# Substitutions in a minibinder against a PBS lyase HEAT-like repeat protein

The target is a PBS lyase HEAT-like repeat protein from Methanomicrobiales.

Target sequence: MSLEWQGQEYSVLPRGGVYDLISAAQSGADSETRQRAVAALGKSGDPRAVRPVADLLYDADPEIRLASAIALGLLRSGRPVDDLVARLRDRTEHAAIREQAAVALTAIRSTGAVCGLREFAADGNEDDALRTRTENLLKGIGAKEMSSGP

Starting binder sequence: RTRAEEEAFDKEMLIDYLFWYLERVPPDSPEARRLRAYIRKAKSLSAETASRIVRSPESIDEAKALLDAA

Predicted structure:
Amino acid sequence: MSLEWQGQEYSVLPRGGVYDLISAAQSGADSETRQRAVAALGKSGDPRAVRPVADLLYDADPEIRLASAIALGLLRSGRPVDDLVARLRDRTEHAAIREQAAVALTAIRSTGAVCGLREFAADGNEDDALRTRTENLLKGIGAKEMSSGP
Amino acid sequence: RTRAEEEAFDKEMLIDYLFWYLERVPPDSPEARRLRAYIRKAKSLSAETASRIVRSPESIDEAKALLDAA
Repeated sequence: MSLEWQGQEYSVLPRGGVYDLISAAQSGADSETRQRAVAALGKSGDPRAVRPVADLLYDADPEIRLASAIALGLLRSGRPVDDLVARLRDRTEHAAIREQAAVALTAIRSTGAVCGLREFAADGNEDDALRTRTENLLKGIGAKEMSSGP
Repeated sequence: RTRAEEEAFDKEMLIDYLFWYLERVPPDSPEARRLRAYIRKAKSLSAETASRIVRSPESIDEAKALLDAA
């Protein structure tokens, strides 16, 4: 058993581990290395990753932006909700990244995330396919809540 | 990327780290009130001090102890 499990049982990596992944995500030699680091940060559940991964939503490499949206959905912090909504509403962004921002907002499920999804879906000036996808995500939240009881 | 820029980033990381825990406790609880106080403390610290705090501990309890001592 490790020295103390209480805080470490929340997927906090060993000393230096999460910071090595953060460094690799920010500064890795190639896109594949960076993508793997971002994915590992999301899977770790370590809340120290929230800020670094949120900043990578604005990375020049679209594969890193996509990986970051996925990882934020796994981390489930309300802090980057405005950033994720900005990704969803950015018409110059790749469709896959916009959709993944909506998926991440669904996973976060905070009041701000749900409001952002609803406002996007209701906006007639937005892309119809993405609005429909967002409506379906919102329905899944409602249906899941109704059926999650024993 | 200068040392000062890294420390400022670390301060933002500490604040988001504390918010993550705040989001997981009842909003009217004593725990929530303590976390809000820690967040205010973290915002008031120098970037250098905040950077050391976020990078030193393996647990939220260690981070709280360092914030109390600062």

All structures here are computer models, and every effect on binding is predicted from them rather than measured.

Design 1. Consider Arg55→Glu in the starting binder, which is predicted to weaken binding greatly. Arg55, in the binder's third helix, rests against target Tyr19, whereas the glutamate variant has no reliable docked position. An aromatic ring can accommodate a positive guanidinium group, and a shorter, negative side chain is probably a poor substitute. The starting binder remains the current lead.

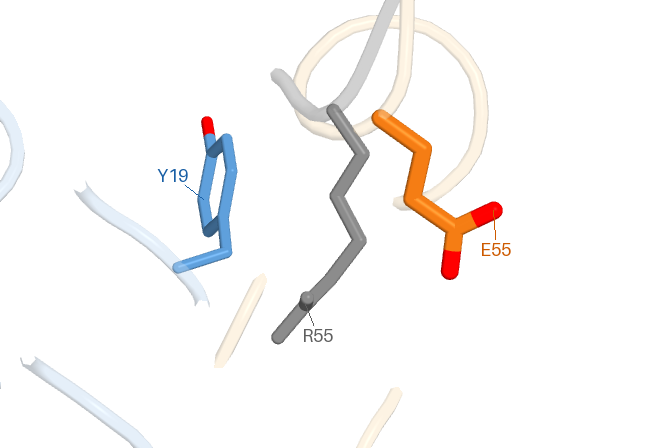
Arg55→Glu beside target Tyr19, overlaid on the earlier pose, with the old side chain gray, the new one orange and target residues blue. In every panel, a dashed line is a polar contact in that particular model; some don't hold up in repeat predictions, and the text doesn't count them.

Design 2. Carrying Asp16→Gln and Phe19→Asp, the binder has a far weaker predicted interaction than the current lead. In the first helix, binder Asp16 touches target Arg51 and forms a salt bridge with target Arg79, which binder Phe19 also leans on. The variant removes both the original charge and the ring and cannot be docked with confidence, so either substitution could be responsible.

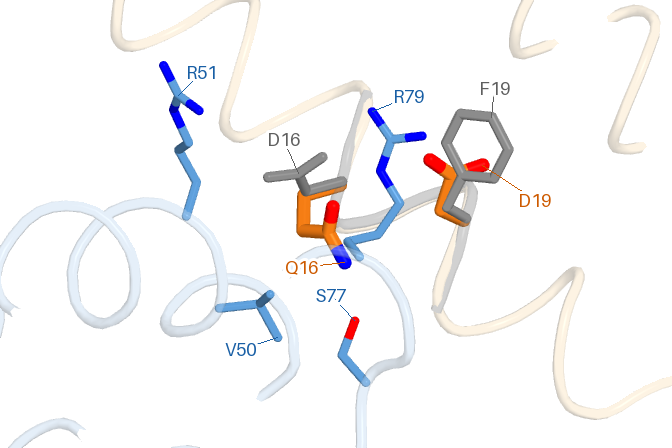
Asp16→Gln and Phe19→Asp overlaid on the earlier pose, near target Arg51 and Arg79.

Design 3. As a result of Asp16→Glu, much of the predicted affinity is lost. Glutamate keeps the negative charge and adds just one methylene group, yet no dependable pose emerges. This suggests that the site beside target Arg51 and Arg79 needs a carboxylate at the right distance from the helix.

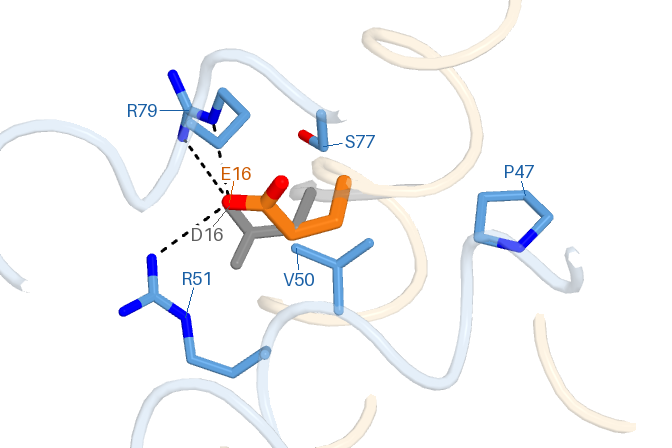
Asp16→Glu with target Pro47, Val50, Arg51, Ser77 and Arg79.

Design 4. In the models, Met13→Ile appears to boost binding. Methionine in this first-helix position lies against target Tyr19, Arg51 and Pro52; isoleucine keeps the latter two and exchanges Tyr19 for Arg48. A compact, branched side chain may fit more snugly against the proline and the aliphatic stems of the arginines. This design becomes the current lead, and Ile13 is carried forward.

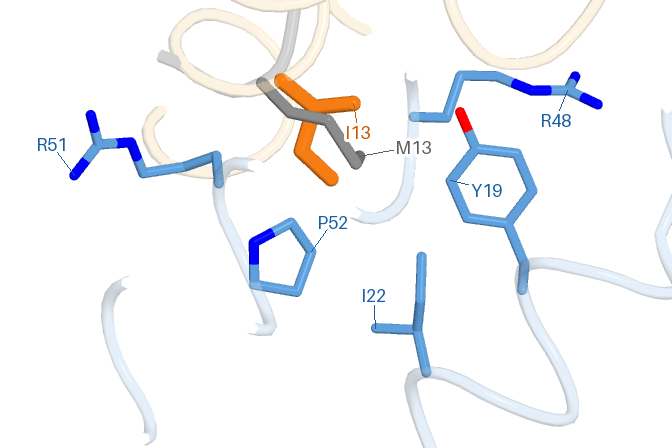
Met13→Ile among target Tyr19, Arg48, Arg51 and Pro52.

Design 5. The Phe19→Arg variant is expected to bind much worse. The new arginine still touches target Arg79, but brings like charges together, a likely penalty. Binder Glu23 gains a salt bridge to Arg79 and binder Val54 gains contacts, while binder Asp16 leaves target Arg51 and binder Trp20 loses its hold on target Leu75 and Ser77.

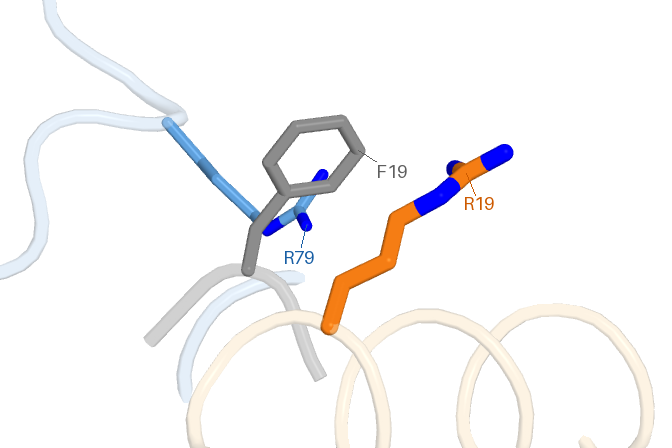
Phe19→Arg next to target Arg79.

Design 6. Phe19→Met: predicted binding deteriorates sharply versus the current lead. Methionine preserves the contact with target Arg79, and the backbone hydrogen bond of binder Val54 moves from target Tyr19 to Arg48. Because this side chain is neutral, repulsion cannot be the whole story at this position. The flat phenyl ring probably offers the arginine a cation–π interaction that a flexible chain cannot.

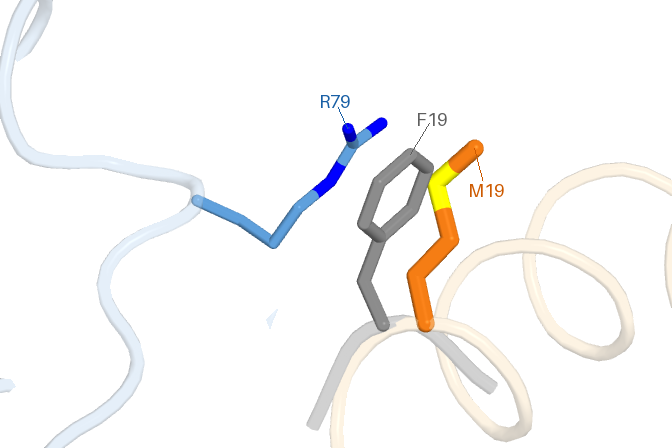
Phe19→Met next to target Arg79.

Design 7. Consider Phe9→Val with Phe19→Asp, a pair that greatly worsens predicted binding. Binder Phe9, in the first helix, covers target Arg51, Pro52 and Asp55, but the smaller valine makes no lasting contact. Binder Asp19 forms a salt bridge with target Arg79, while binder Asp16, Trp20 and Glu23 all shed contacts. The new ion pair apparently cannot offset the removal of both rings.

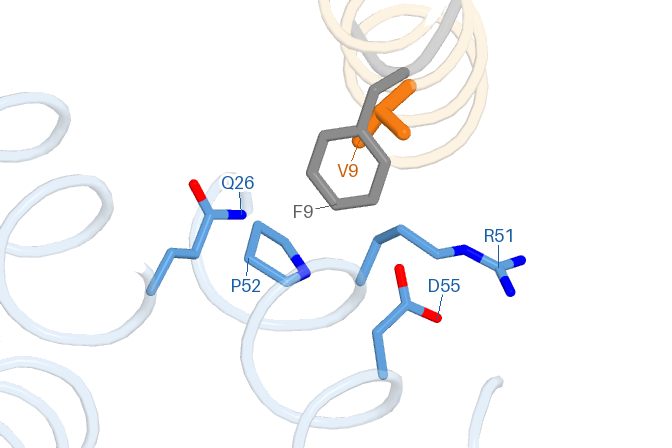
Phe9→Val with target Gln26, Arg51, Pro52 and Asp55.

Design 8. Carrying Arg1→Leu and Arg55→Leu, the binder is predicted to engage the target far more weakly. In the current lead, Arg1 at the binder's tip hydrogen-bonds to target Gln26, and binder Arg55 lies on target Tyr19. Leucine offers neither a side-chain hydrogen bond nor a charge, and the variant's placement is uncertain. The two effects cannot be separated.

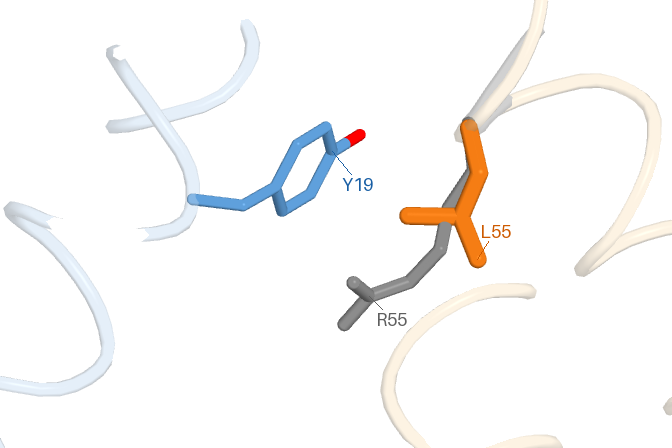
Arg55→Leu overlaid on the earlier pose, beside target Tyr19.

Design 9. With Val54→Ala and Arg55→Lys, predicted affinity falls steeply. Binder Val54, in the third helix, touches target Arg48 and hydrogen-bonds through its backbone to target Tyr19, the partner of binder Arg55. The variant yields no trustworthy pose. Alanine offers less packing surface, and lysine keeps the charge without the flat guanidinium group; either could matter.

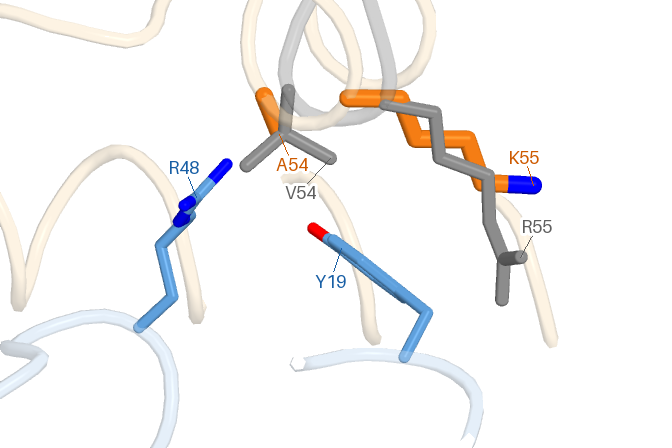
Val54→Ala and Arg55→Lys with target Tyr19 and Arg48.

Design 10. According to the models, Phe19→Glu with Trp20→Tyr appears to compromise binding severely. Binder Glu19 replaces ring packing with a salt bridge to target Arg79. Binder Tyr20 keeps tryptophan's contacts with target Pro47 and Ser77 but lacks its hydrogen bond to the Leu75 backbone. Binder Glu12 also pairs with target Arg51, so extra salt bridges alone do not ensure a better design.

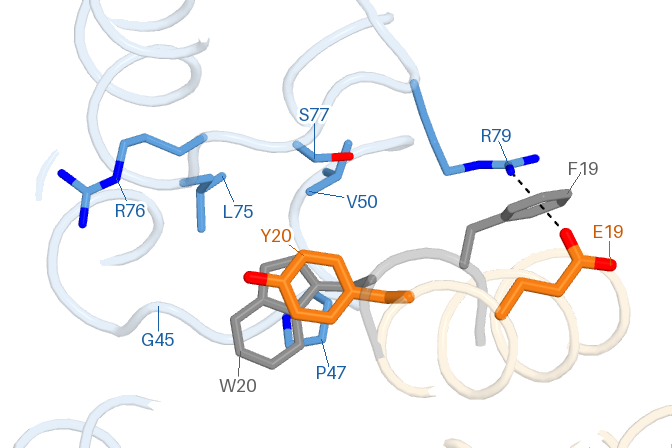
Trp20→Tyr and Phe19→Glu with target Pro47, Leu75, Ser77 and Arg79.

Design 11. The variant with Arg1→Met and Glu58→Gly is expected to bind worse. Methionine gives up the hydrogen bond to target Gln26. Binder loop residue 58 only grazes the target, at Arg15 before and Arg48 afterward. The binder shifts, gaining contacts with target Trp5 and Ser77 but losing the bond from its Val54 to target Tyr19. Lost hydrogen bonds or a more flexible loop could explain the decline.

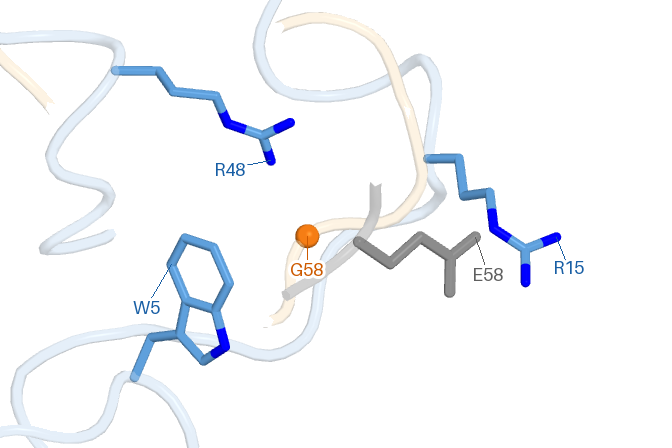
Glu58→Gly with target Trp5, Arg15 and Arg48.

Design 12. Phe9→Lys with Trp20→Phe: modelled binding declines versus the current lead. Lysine does not maintain the ring's contacts with target Arg51, Pro52 and Asp55. In a shifted pose, binder Phe20 touches target Trp5 as well as Pro47 and Ser77, but cannot hydrogen-bond to Leu75. Uncovering the patch beneath binder position 9 is a plausible cost, though it is not tested alone.

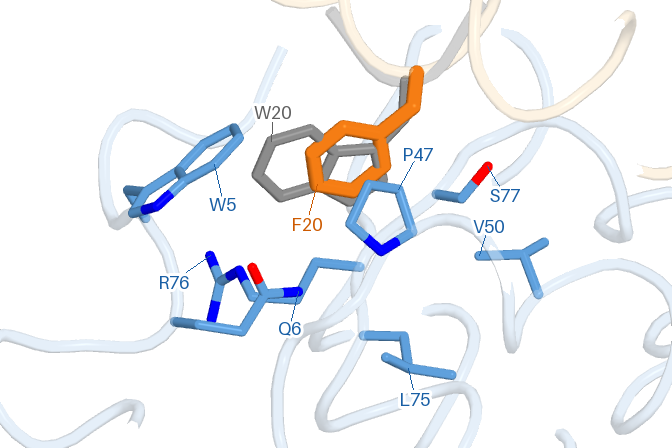
Trp20→Phe with target Trp5, Pro47, Leu75 and Ser77.

Design 13. Consider Phe19→Glu with Val54→Ile, which makes predicted binding far worse. The pair removes the ring from target Arg79 and adds bulk where binder Val54 meets target Arg48. No convincing pose results. Earlier replacements of binder Phe19 suggest that losing the ring may be enough, leaving the isoleucine's effect unknown.

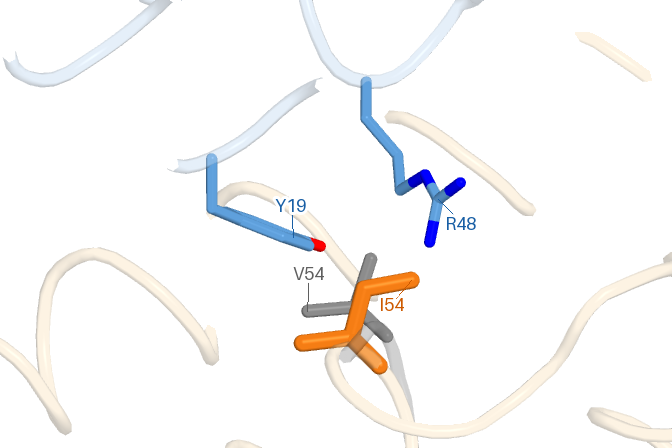
Val54→Ile with target Tyr19 and Arg48.

Design 14. Carrying Ile13→Gln, the binder forms a much weaker predicted interaction than the current lead. Isoleucine nestles against target Arg48, Arg51 and Pro52, whereas the glutamine variant has no well-defined pose. Despite the charged neighbors, this site seems to want a nonpolar side chain, perhaps because a buried amide sheds water without finding good partners.

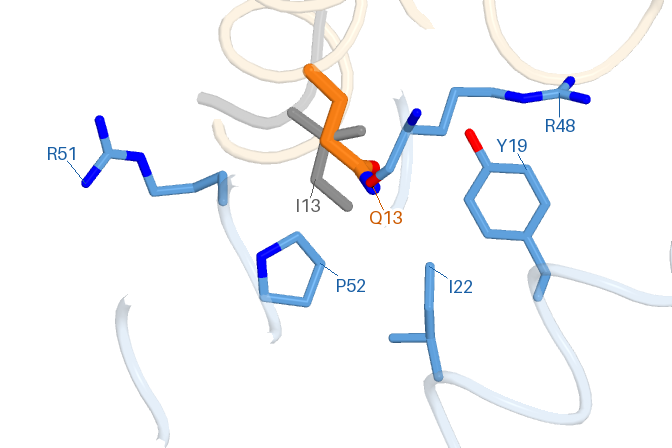
Ile13→Gln among target Tyr19, Arg48, Arg51 and Pro52.

Design 15. Following Glu23→Gln and Ser56→Gly, a great deal of predicted affinity is lost. Binder Glu23, in the first helix, hydrogen-bonds to the backbone of target Gly78, while glutamine merely brushes Ser77 and Gly78. Neither serine nor glycine at binder position 56 makes steady contact, though glycine could loosen the third helix. The Val54 backbone bond also moves from target Tyr19 to Arg48. Either substitution may contribute.

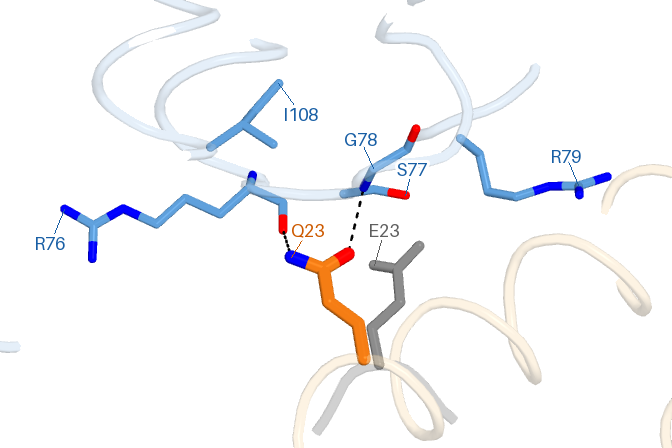
Glu23→Gln near target Arg76, Ser77, Gly78 and Arg79.

Design 16. In the predictions, Glu6→Gln with Phe9→Tyr appears to strengthen binding. Binder Tyr9 keeps the ring against target Arg51 and Pro52 and turns simple contact with target Asp55 into a hydrogen bond. The added hydroxyl is a plausible explanation, but binder position 6, though making no persistent contact, also loses a charge. Both substitutions are carried forward in the new current lead.

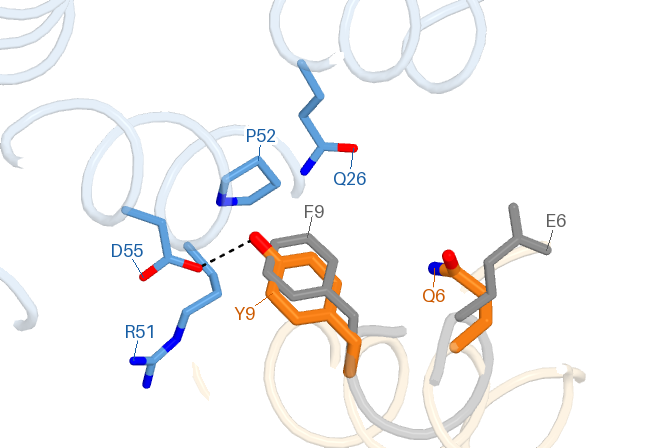
Phe9→Tyr and Glu6→Gln, with target Gln26, Arg51, Pro52 and Asp55.

Design 17. The Pro57→Ile variant is expected to bind better. Either residue in this binder loop forms a backbone hydrogen bond to target Arg48. Elsewhere, binder Ile13 gains contact with target Tyr19, while binder Asp16, Arg24 and Val54 lose interactions with target Arg51, Leu75 and Tyr19, respectively. These changes do not readily explain the gain; removing proline's constraint may let the loop settle. This design becomes the current lead.

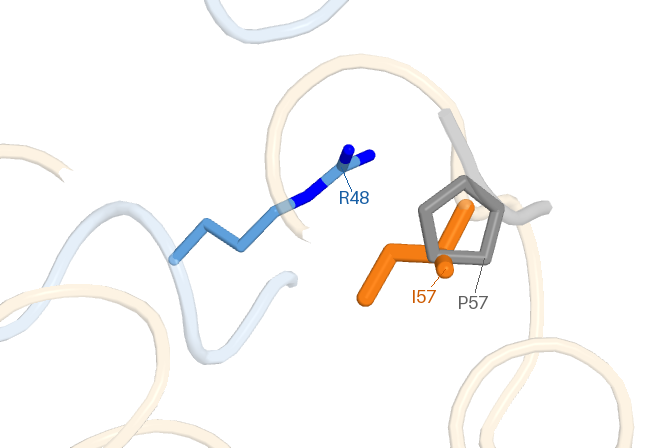
Pro57→Ile beside target Arg48.

Design 18. Tyr9→Trp: predicted binding weakens versus the current lead. Binder Tyr9 now hydrogen-bonds to both target Gln26 and Asp55. Tryptophan keeps the Asp55 bond and the Pro52 contact and reaches target Ile22, but only rests against Gln26 and leaves Arg51. The larger ring seems less well matched to this partly polar patch.

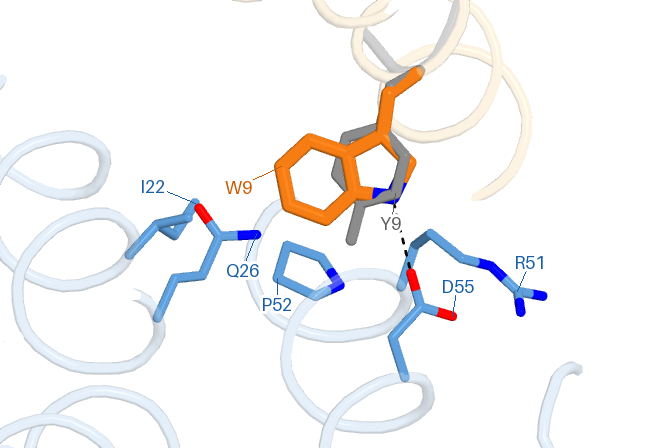
Tyr9→Trp with target Ile22, Gln26, Arg51, Pro52 and Asp55.

Design 19. Consider Trp20→Tyr, which leaves predicted binding about the same. Tyrosine still lies on target Pro47 and Ser77, without the hydrogen bond to the Leu75 backbone. Binder Tyr21 gains contact with Pro47, and binder Tyr9 loses its bond to target Gln26. Aromatic packing may be what counts at position 20, which points toward Phe19→Glu as the main liability in design 10, although the backgrounds differ. The current lead keeps Trp20.

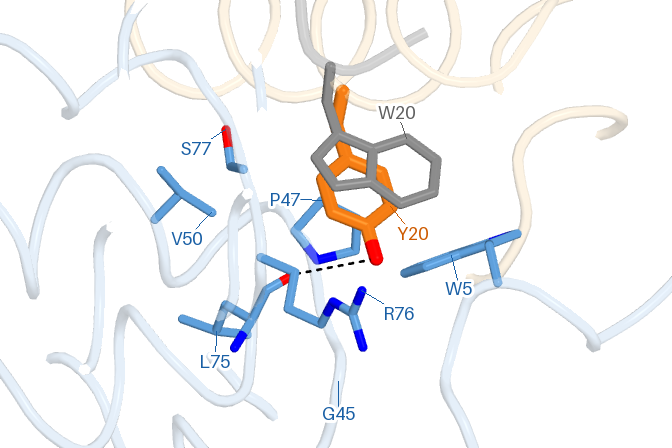
Trp20→Tyr with target Pro47, Leu75, Arg76 and Ser77.

The best overall is design 17, which carries Glu6→Gln, Phe9→Tyr, Met13→Ile and Pro57→Ile. Its interface is modelled with confidence, and it is predicted to bind far better than the starting binder.

Final binder sequence: RTRAEQEAYDKEILIDYLFWYLERVPPDSPEARRLRAYIRKAKSLSAETASRIVRSIESIDEAKALLDAA

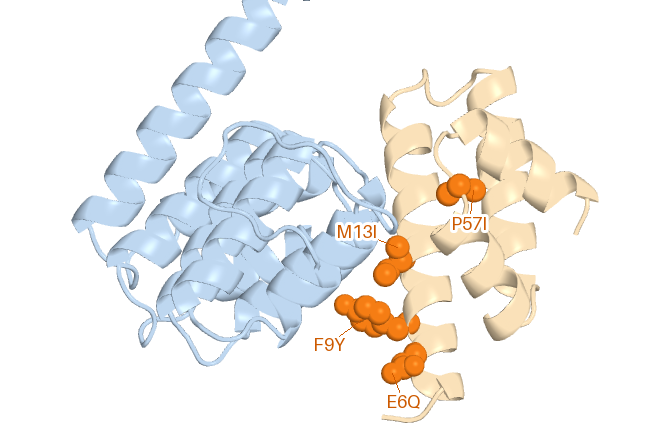
The final complex, with the target pale blue, the binder pale orange and the side chains that differ from the start as orange spheres.

The predictions favor a binder whose first helix meets this arginine-rich surface with both rings and acids. Binder position 9 suits tyrosine, which covers target Arg51 and Pro52 and hydrogen-bonds to Gln26 and Asp55. Position 13 suits nonpolar isoleucine, seated among target Tyr19, Arg48, Arg51 and Pro52. Binder Asp16 bridges target Arg51 and Arg79 in the final model, with binder Glu12 also pairing with Arg51. Binder position 19 favors phenylalanine against Arg79, and position 20 accepts tryptophan or tyrosine against target Pro47 and Ser77.

Binder Tyr17, on target Pro47 and Arg48, and binder Glu23 and Arg24, bonded to the backbone of target Gly78 and Arg76, complete this face, though none is varied alone. Around the third helix, the models favor keeping binder Arg55 on target Tyr19, with binder Val54 and Ile57 offering backbone hydrogen bonds to target Arg48.

The predictions argue against tryptophan at binder position 9, glutamine at 13, a longer acid at 16 and an acid at 55. They also disfavor giving up the ring at binder position 19: every replacement tried fares much worse, even in designs where it makes a salt bridge.